# Side-chain swaps in a minibinder against the B5 domain of phenylalanine–tRNA ligase

The surface covered by the binder was mostly helical: a hydrophobic patch of leucine, isoleucine and phenylalanine, bordered by acidic residues and scattered arginines. It belonged to the B5 domain of the phenylalanine–tRNA ligase beta subunit from Parasynechococcus marenigrum. The 94-residue minibinder lay across it with its β-strands and a loop.

Target: ADASSVLLRRNALHQLLGPIEDEEGSSDLADAVVEQCLTALGSELSPSDEGWNVIAPPSRRLDLAREIDLIEEVARLVGFDRFGA

Starting binder: RRRVRSIFDARARTLTFLNLPEPIKRLRGFKDGNVYRFFGSTDDYLFLYIFVVRGGRVDVKVRFVDKDTDNLVPTRVRPRRLSDDTFEVDVELD

Here is the predicted structure of the unmutated complex.
């Protein structure tokens, strides 16, 4: 119940995953989509200058304990194939 | 400056690091058709390895993000086939 908060940094996510590639070109994944993914996971979010402080629900705290875990889940929910290679 | 060597096994769906200078904190792989992605982290880095397997060849992209700066680390990637399903991957990080 203490702050198992994980900082998900917007720039780190974009740099690791790369842009979304679609028919109209490439663009970074929109903040709103990231927020929707994290909310769908049951997380509590608060914005920060660098991105979001994320508190996973109790059932996911071992599984979503690190920034990389959050990046993976966002990429998976969006669809790994949507990101440029 | 830093070199990271690993073995990708497409059949086992594994990526095994041989000489990382620091412990891996997370490593998880995902397969979609002939594309394999491995997400991981260490104390200093976030990383993503992407393998596209075509017959006896592999195309590899590797991204390392420095956790202190959030910047991509320039990398040079050299895959080398070891067997039908296994490849050594040599990554040089600046």
């Amino acid at each position: 119940a203490d702050a198992s908060s994980v900082l998900l940094r917007r720039n780190a996510l974009h740099q690791l995953l790369g842009p979304i590639e679609d028919e109209e070109g490439s663009s970074d994944l929109a903040d709103a989509v990231v927020e929707q993914c994290l909310t769908a996971l049951g997380s509590e979010l608060s914005p920060s200058d660098e991105g979001w402080n994320v508190i996973a629900p109790p059932s996911r705290r071992l599984d979503l304990a690190r920034e990389i875990d959050l990046i993976e889940e966002v990429a998976r929910l969006v669809g790994f194939d949507r990101f440029g290679a | 400056r830093r070199r990271v060597r690993s073995i990708f096994d497409a059949r086992a769906r594994t990526l095994t690091f041989l000489n990382l200078p620091e412990p891996i904190k997370r490593l998880r792989g995902f397969k979609d058709g002939n594309v394999y992605r491995f997400f991981g982290s260490t104390d200093d880095y976030l990383f993503l390895y992407i393998f596209v397997v075509r017959g006896g060849r592999v195309d590899v992209k590797v991204r390392f993000v420095d956790k202190d700066t959030d910047n991509l680390v320039p990398t040079r990637v050299r895959p080398r086939r070891l067997s039908d399903d296994t490849f050594e991957v040599d990554v040089e990080l600046d």

All structures and changes in binding described here were computed, not measured. Each candidate was made from the parent, the best design up to that point, and compared with it. Swaps always refer to binder residues.

## F30→W + L46→I

F30 in strand 3 rested against target E72 and F80, and L46 in strand 5 against target L16 and I68. With both swaps made, binding was expected to stay about level with the parent. W30 kept target F80 and traded E72 for R76, while I46 kept the leucine's partners. Both swaps preserved side-chain character, which may explain the tolerance. Neither was kept.

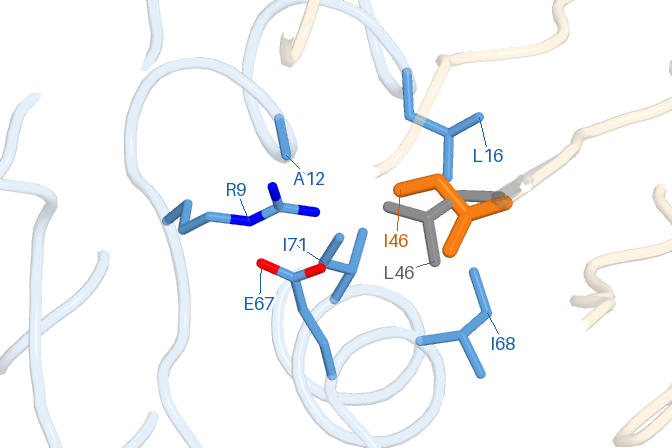
L46→I beside target R9, A12, L16, E67, I68 and I71, with the old side chain gray, the new one orange and target residues blue. Here and below, any dashes link polar atoms that lie close in one sampled model; the text goes by what most predictions agree on, which may be fewer bonds.

## R37→D + L72→P

R37 in strand 4 lay against target F80 and hydrogen-bonded to its backbone; loop residue L72 touched target Q15. This binder was a far weaker predicted hit than the parent, and could not be placed reliably. Aspartate may have been repelled by target D81, or proline may have distorted the loop.

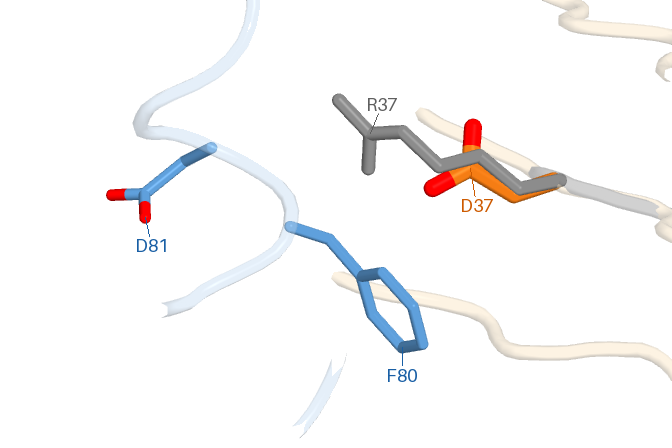
R37→D laid onto the parent's pose, near target F80 and D81.

## F30→H

This candidate changed only F30, the ring against target E72 and F80. The predicted verdict was an improved binder. H30 retained those partners and hydrogen-bonded to E72, while binder R28 gained a bond to the backbone of target D63. A polar ring probably suited this boundary between acidic and hydrophobic surface. The candidate became the parent.

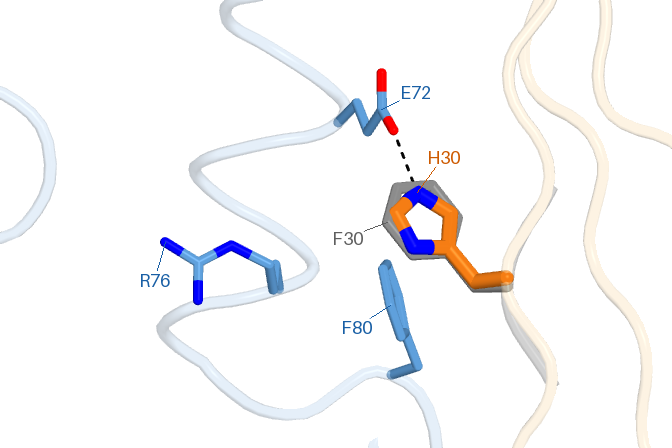
F30→H with target E72, R76 and F80.

## R37→F

R37 had offered target F80 both packing and a backbone hydrogen bond. Computed binding with phenylalanine was essentially unaltered. F37 lost the bond but touched target F80, F83 and G84, so broader packing may have compensated. The parent stayed.

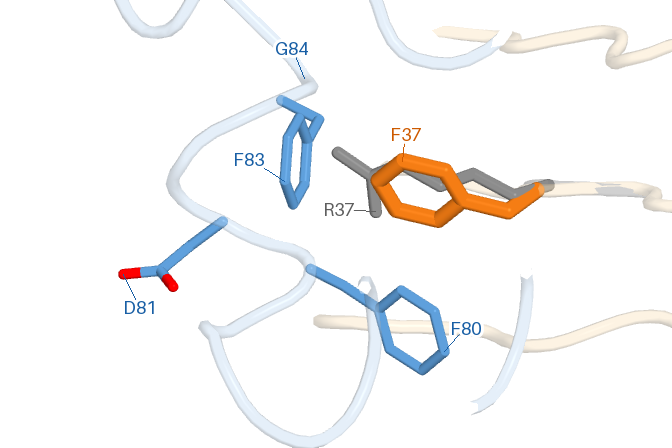
R37→F with target F80, D81, F83 and G84.

## K61→R + R63→L

In strand 6, K61 touched target A85 and bonded to its backbone, while R63 bonded to the backbone of target Q15 and leaned on L16. The variant was expected to bind far more weakly than the parent. No dependable pose emerged. Disturbed backbone bonds were a possible cause, but neither swap was tested alone.

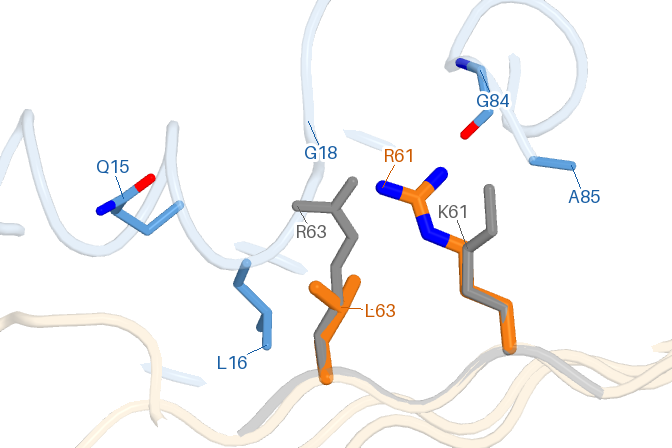
K61→R + R63→L laid onto the parent's pose, near target Q15, L16, G18, G84 and A85.

## D32→N + D70→T

D32 in strand 3 had no steady contact in the parent. Loop residue D70 formed a salt bridge with target R9 and a backbone hydrogen bond with N11, but sat near the target's acidic E50. Once both were swapped, predicted binding increased.

N32 made no lasting contact either. T70 gave up the salt bridge, kept the backbone bond, added a hydrogen bond to target N11 and reached A12. A neutral hydroxyl side chain plausibly fitted better while removing repulsion, though the contribution of N32 was not separated. Both swaps were carried forward.

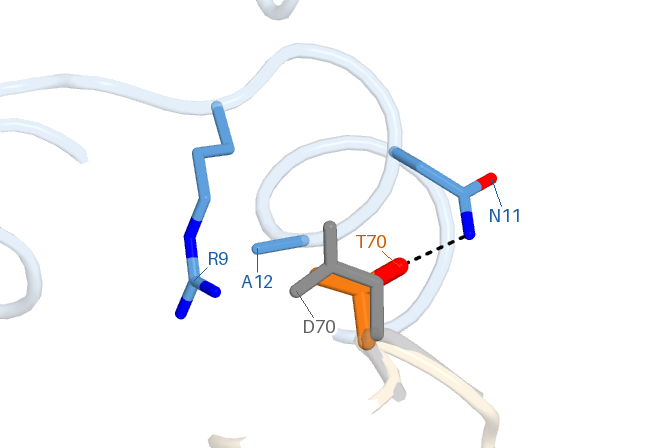
D70→T with target R9, N11 and A12.

## R37→L + K67→W

R37 hydrogen-bonded to the backbone of target F80, and loop residue K67 bonded through its own backbone to target R9. The result was a weaker predicted hit than the parent. W67 preserved its bond, whereas L37 merely touched F80, and binder R26 lost its hold on target L62 and I68. Leucine perhaps covered too little surface to replace arginine, although tryptophan could also have contributed.

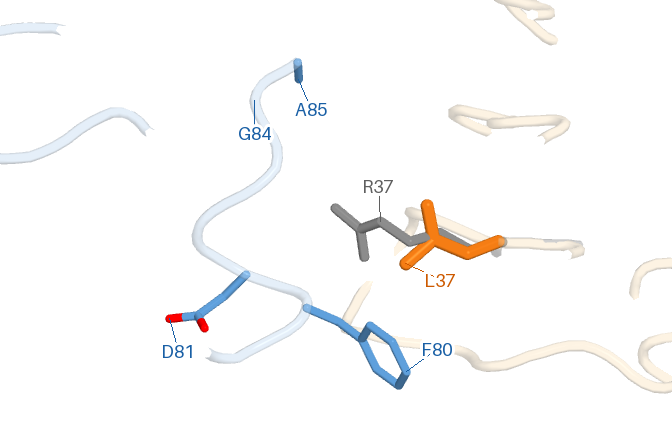
R37→L with target F80, D81, G84 and A85.

## R26→W + F39→Y

R26 in strand 3 formed a salt bridge with target D69, bonded to the L62 backbone and touched R66 and I68. F39 in strand 4 nestled among target L17, I68, E72 and F80. The modelled verdict was a severely impaired binder, with no trustworthy placement. Tryptophan could not supply the salt bridge, and tyrosine may have pushed a hydroxyl into a largely nonpolar site; either could explain the loss.

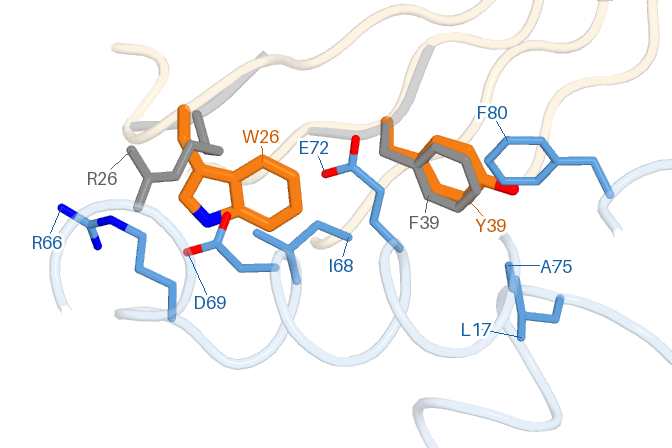
R26→W + F39→Y laid onto the parent's pose, near target L17, R66, I68, D69, E72, A75 and F80.

## R28→E + R37→A

R28 in strand 3 formed salt bridges with target D69 and E72 and bonded to the D63 backbone; R37 engaged target F80. Computed binding for this pair was weaker. E28 placed a negative charge beside target E72, and A37 touched F80 without a hydrogen bond. Charge reversal at an acidic patch seemed costly, but shortening residue 37 may have shared the blame.

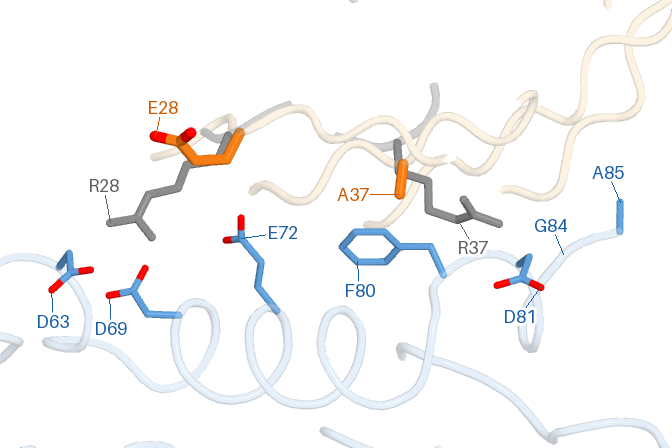
R28→E + R37→A with target D63, D69, E72, F80, D81, G84 and A85.

## N71→D

Loop residue N71 only grazed target N11 and Q15. The variant was expected to bind about as tightly as the parent. D71 just brushed Q15, probably too peripheral for its charge to matter, and was not retained.

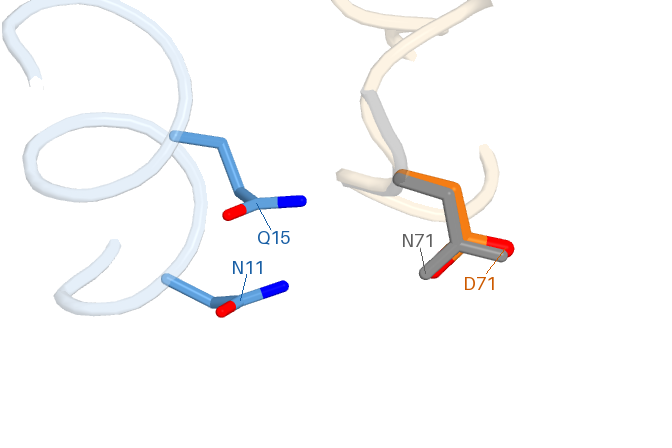
N71→D with target N11 and Q15.

## V65→F + K67→D

V65 in strand 6 touched target Q15 and L16, and the K67 backbone bonded to target R9. With these swaps, predicted binding stayed roughly level. F65 spread over target R9, N11, A12 and Q15, and D67 formed a salt bridge with R9. Binder T70, however, lost its R9 contact and its backbone bond to N11. Gains and losses apparently cancelled, and the parent stayed.

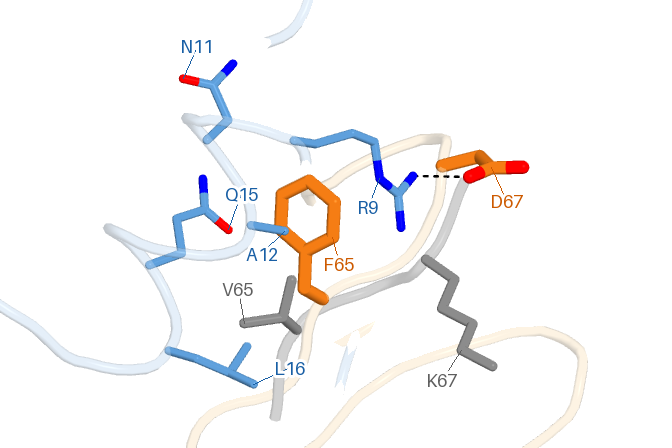
V65→F + K67→D with target R9, N11, A12, Q15 and L16.

## G40→M

G40 in strand 4 scarcely reached target I68. The methionine binder was a much weaker predicted hit than the parent. M40 found no steady partner on the target, and the contacts did not explain the drop. A long side chain in place of glycine may have disturbed the binder's own fold.

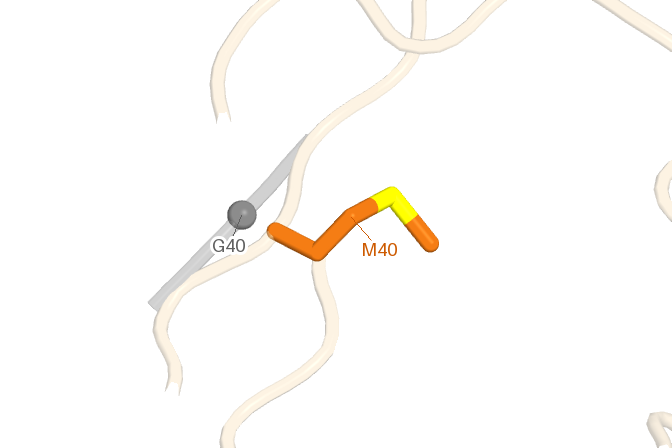
G40→M with the parent laid onto the new pose and no target residue close enough to draw.

## K67→V

K67 met target R9 through a backbone hydrogen bond. The computed verdict on valine was a roughly equivalent binder. V67 only skimmed R9, while binder D43 gained a salt bridge with target R66, possibly offsetting the looser loop. The swap was not kept.

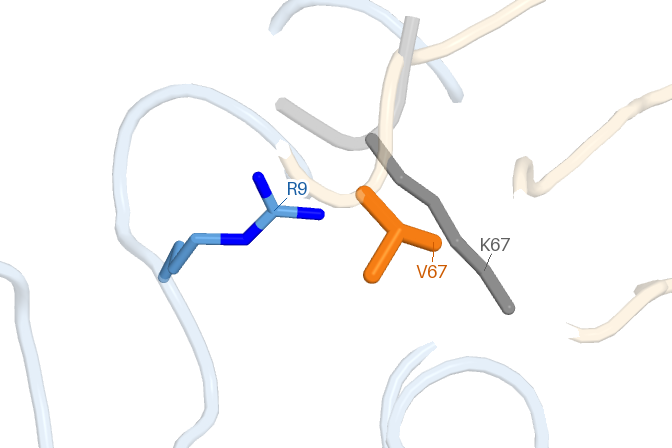
K67→V with target R9.

## K25→D + R63→F

K25 in strand 3 lay against target R66; R63 touched target L16 and bonded to the Q15 backbone. Binding was computed to be little changed. D25 formed a salt bridge with R66, but F63 lost the bond and hardly reached L16. One swap may have masked the other, and neither went forward.

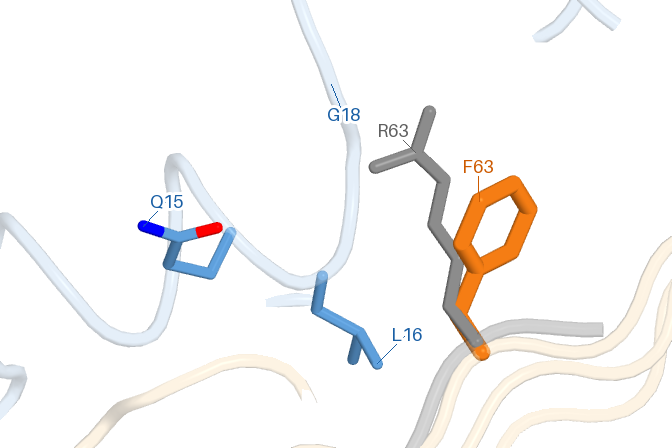
R63→F with target Q15, L16 and G18.

## A10→P

A10 sat in a binder loop without a steady target contact. The variant was expected to bind about as well as the parent. P10 likewise stayed clear of the target, suggesting that this loop tolerated a more rigid residue without benefit. The parent was unchanged.

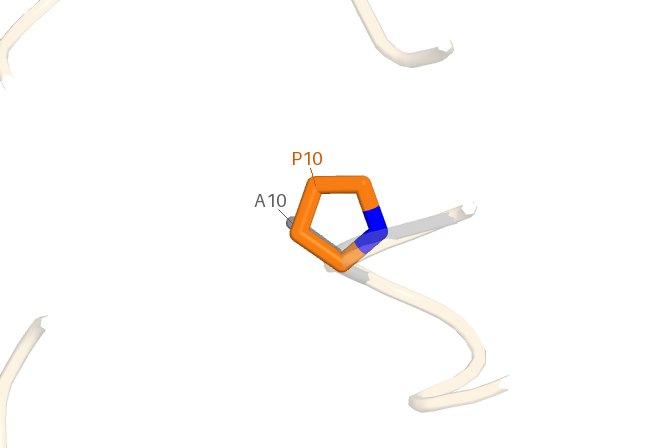
A10→P, with no target residue close enough to draw.

## K25→W + F39→H

K25 touched target R66, and F39 filled the site between target L17, I68, E72 and F80. Once both were replaced, predicted binding fell sharply, and the binder's position became uncertain. Histidine was probably too polar for that site, although the bulky tryptophan could not be excluded as a cause.

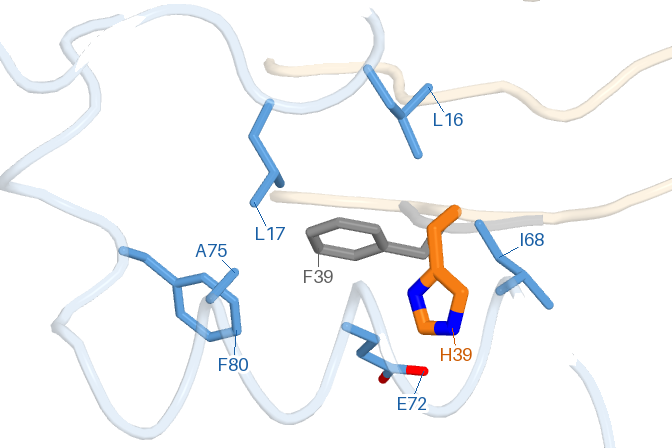
F39→H laid onto the parent's pose, near target L16, L17, I68, E72, A75 and F80.

## K25→V + S41→D

K25 held a positive charge against target R66, while S41 in strand 4 touched target I68. This binder was a stronger predicted hit than the parent. V25 and D41 preserved those contacts, and D41 added a salt bridge with R66. Removing a lysine and adding an acid plausibly suited that arginine together, though neither effect was isolated. The candidate became the parent.

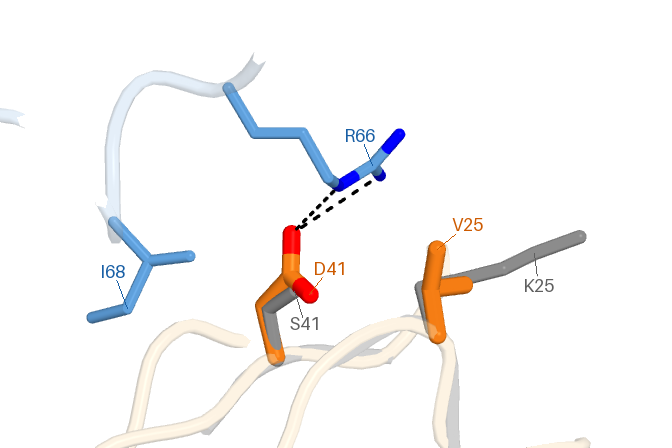
K25→V + S41→D with target R66 and I68.

## V35→F + F39→L

In strand 4, V35 lightly brushed target A85, and F39 contacted target L17, I68, E72 and F80. Computed binding was about the same as the parent's. F35 settled against A85, while L39 lost L17 but kept the other partners. Leucine apparently preserved enough hydrophobic contact, perhaps helped by F35. Neither swap was adopted.

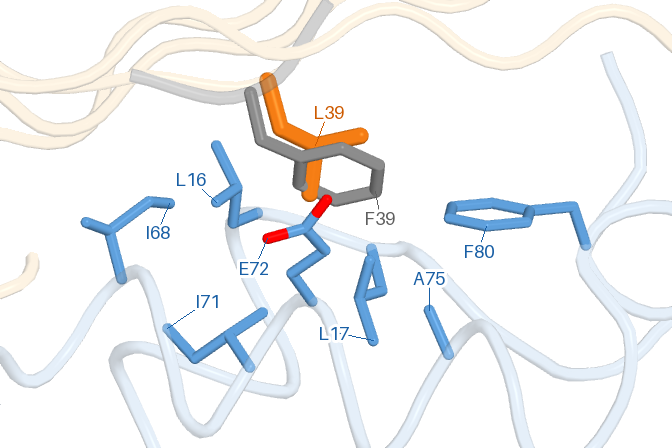
F39→L with target L16, L17, I68, I71, E72, A75 and F80.

## K25→V + F30→H + D32→N + S41→D + D70→T

The best design overall carried these swaps and was predicted to bind far better than the starting binder, with a confidently modelled interface.

Final binder: RRRVRSIFDARARTLTFLNLPEPIVRLRGHKNGNVYRFFGDTDDYLFLYIFVVRGGRVDVKVRFVDKDTTNLVPTRVRPRRLSDDTFEVDVELD

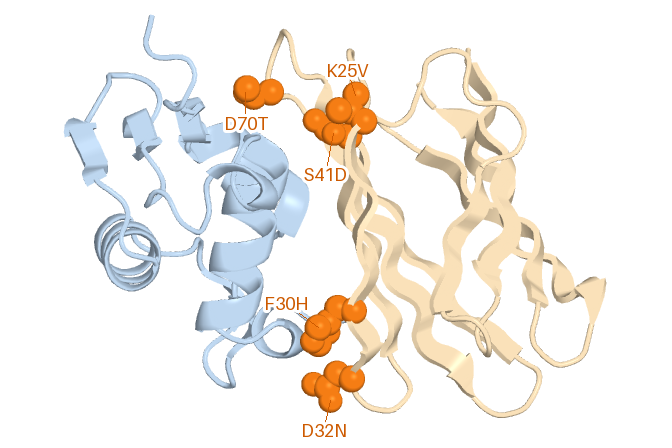
The final complex, with the target pale blue, the binder pale orange and side chains that differ from the start as orange spheres.

## What this target wanted from a binder

The predictions favored a hydrophobic centre, with binder F39, L46 and L48 covering target L16, L17, I68 and F80. Leucine at 39 and isoleucine at 46 were tolerated in paired swaps, whereas pairs containing tyrosine or histidine at 39 fared far worse.

Around that centre, they favored locally matched charge: binder R26 and R28 facing the acidic patch of target D63, D69 and E72, and acidic D41 with neutral V25 facing target R66. Histidine was preferred at binder position 30, although its hydrogen bond to target E72 did not persist in the final model. Binder T70, introduced alongside N32, supplied a small, neutral hydrogen-bonding partner for target N11. Position 37 appeared to need arginine or a broad aromatic ring against target F80.

The predictions argued against bulk at binder position 40. Less certainly, because the swaps came in pairs, they also disfavored removing R26 or R28, placing aspartate, alanine or leucine at 37, putting proline at 72, and changing K61 and R63 together.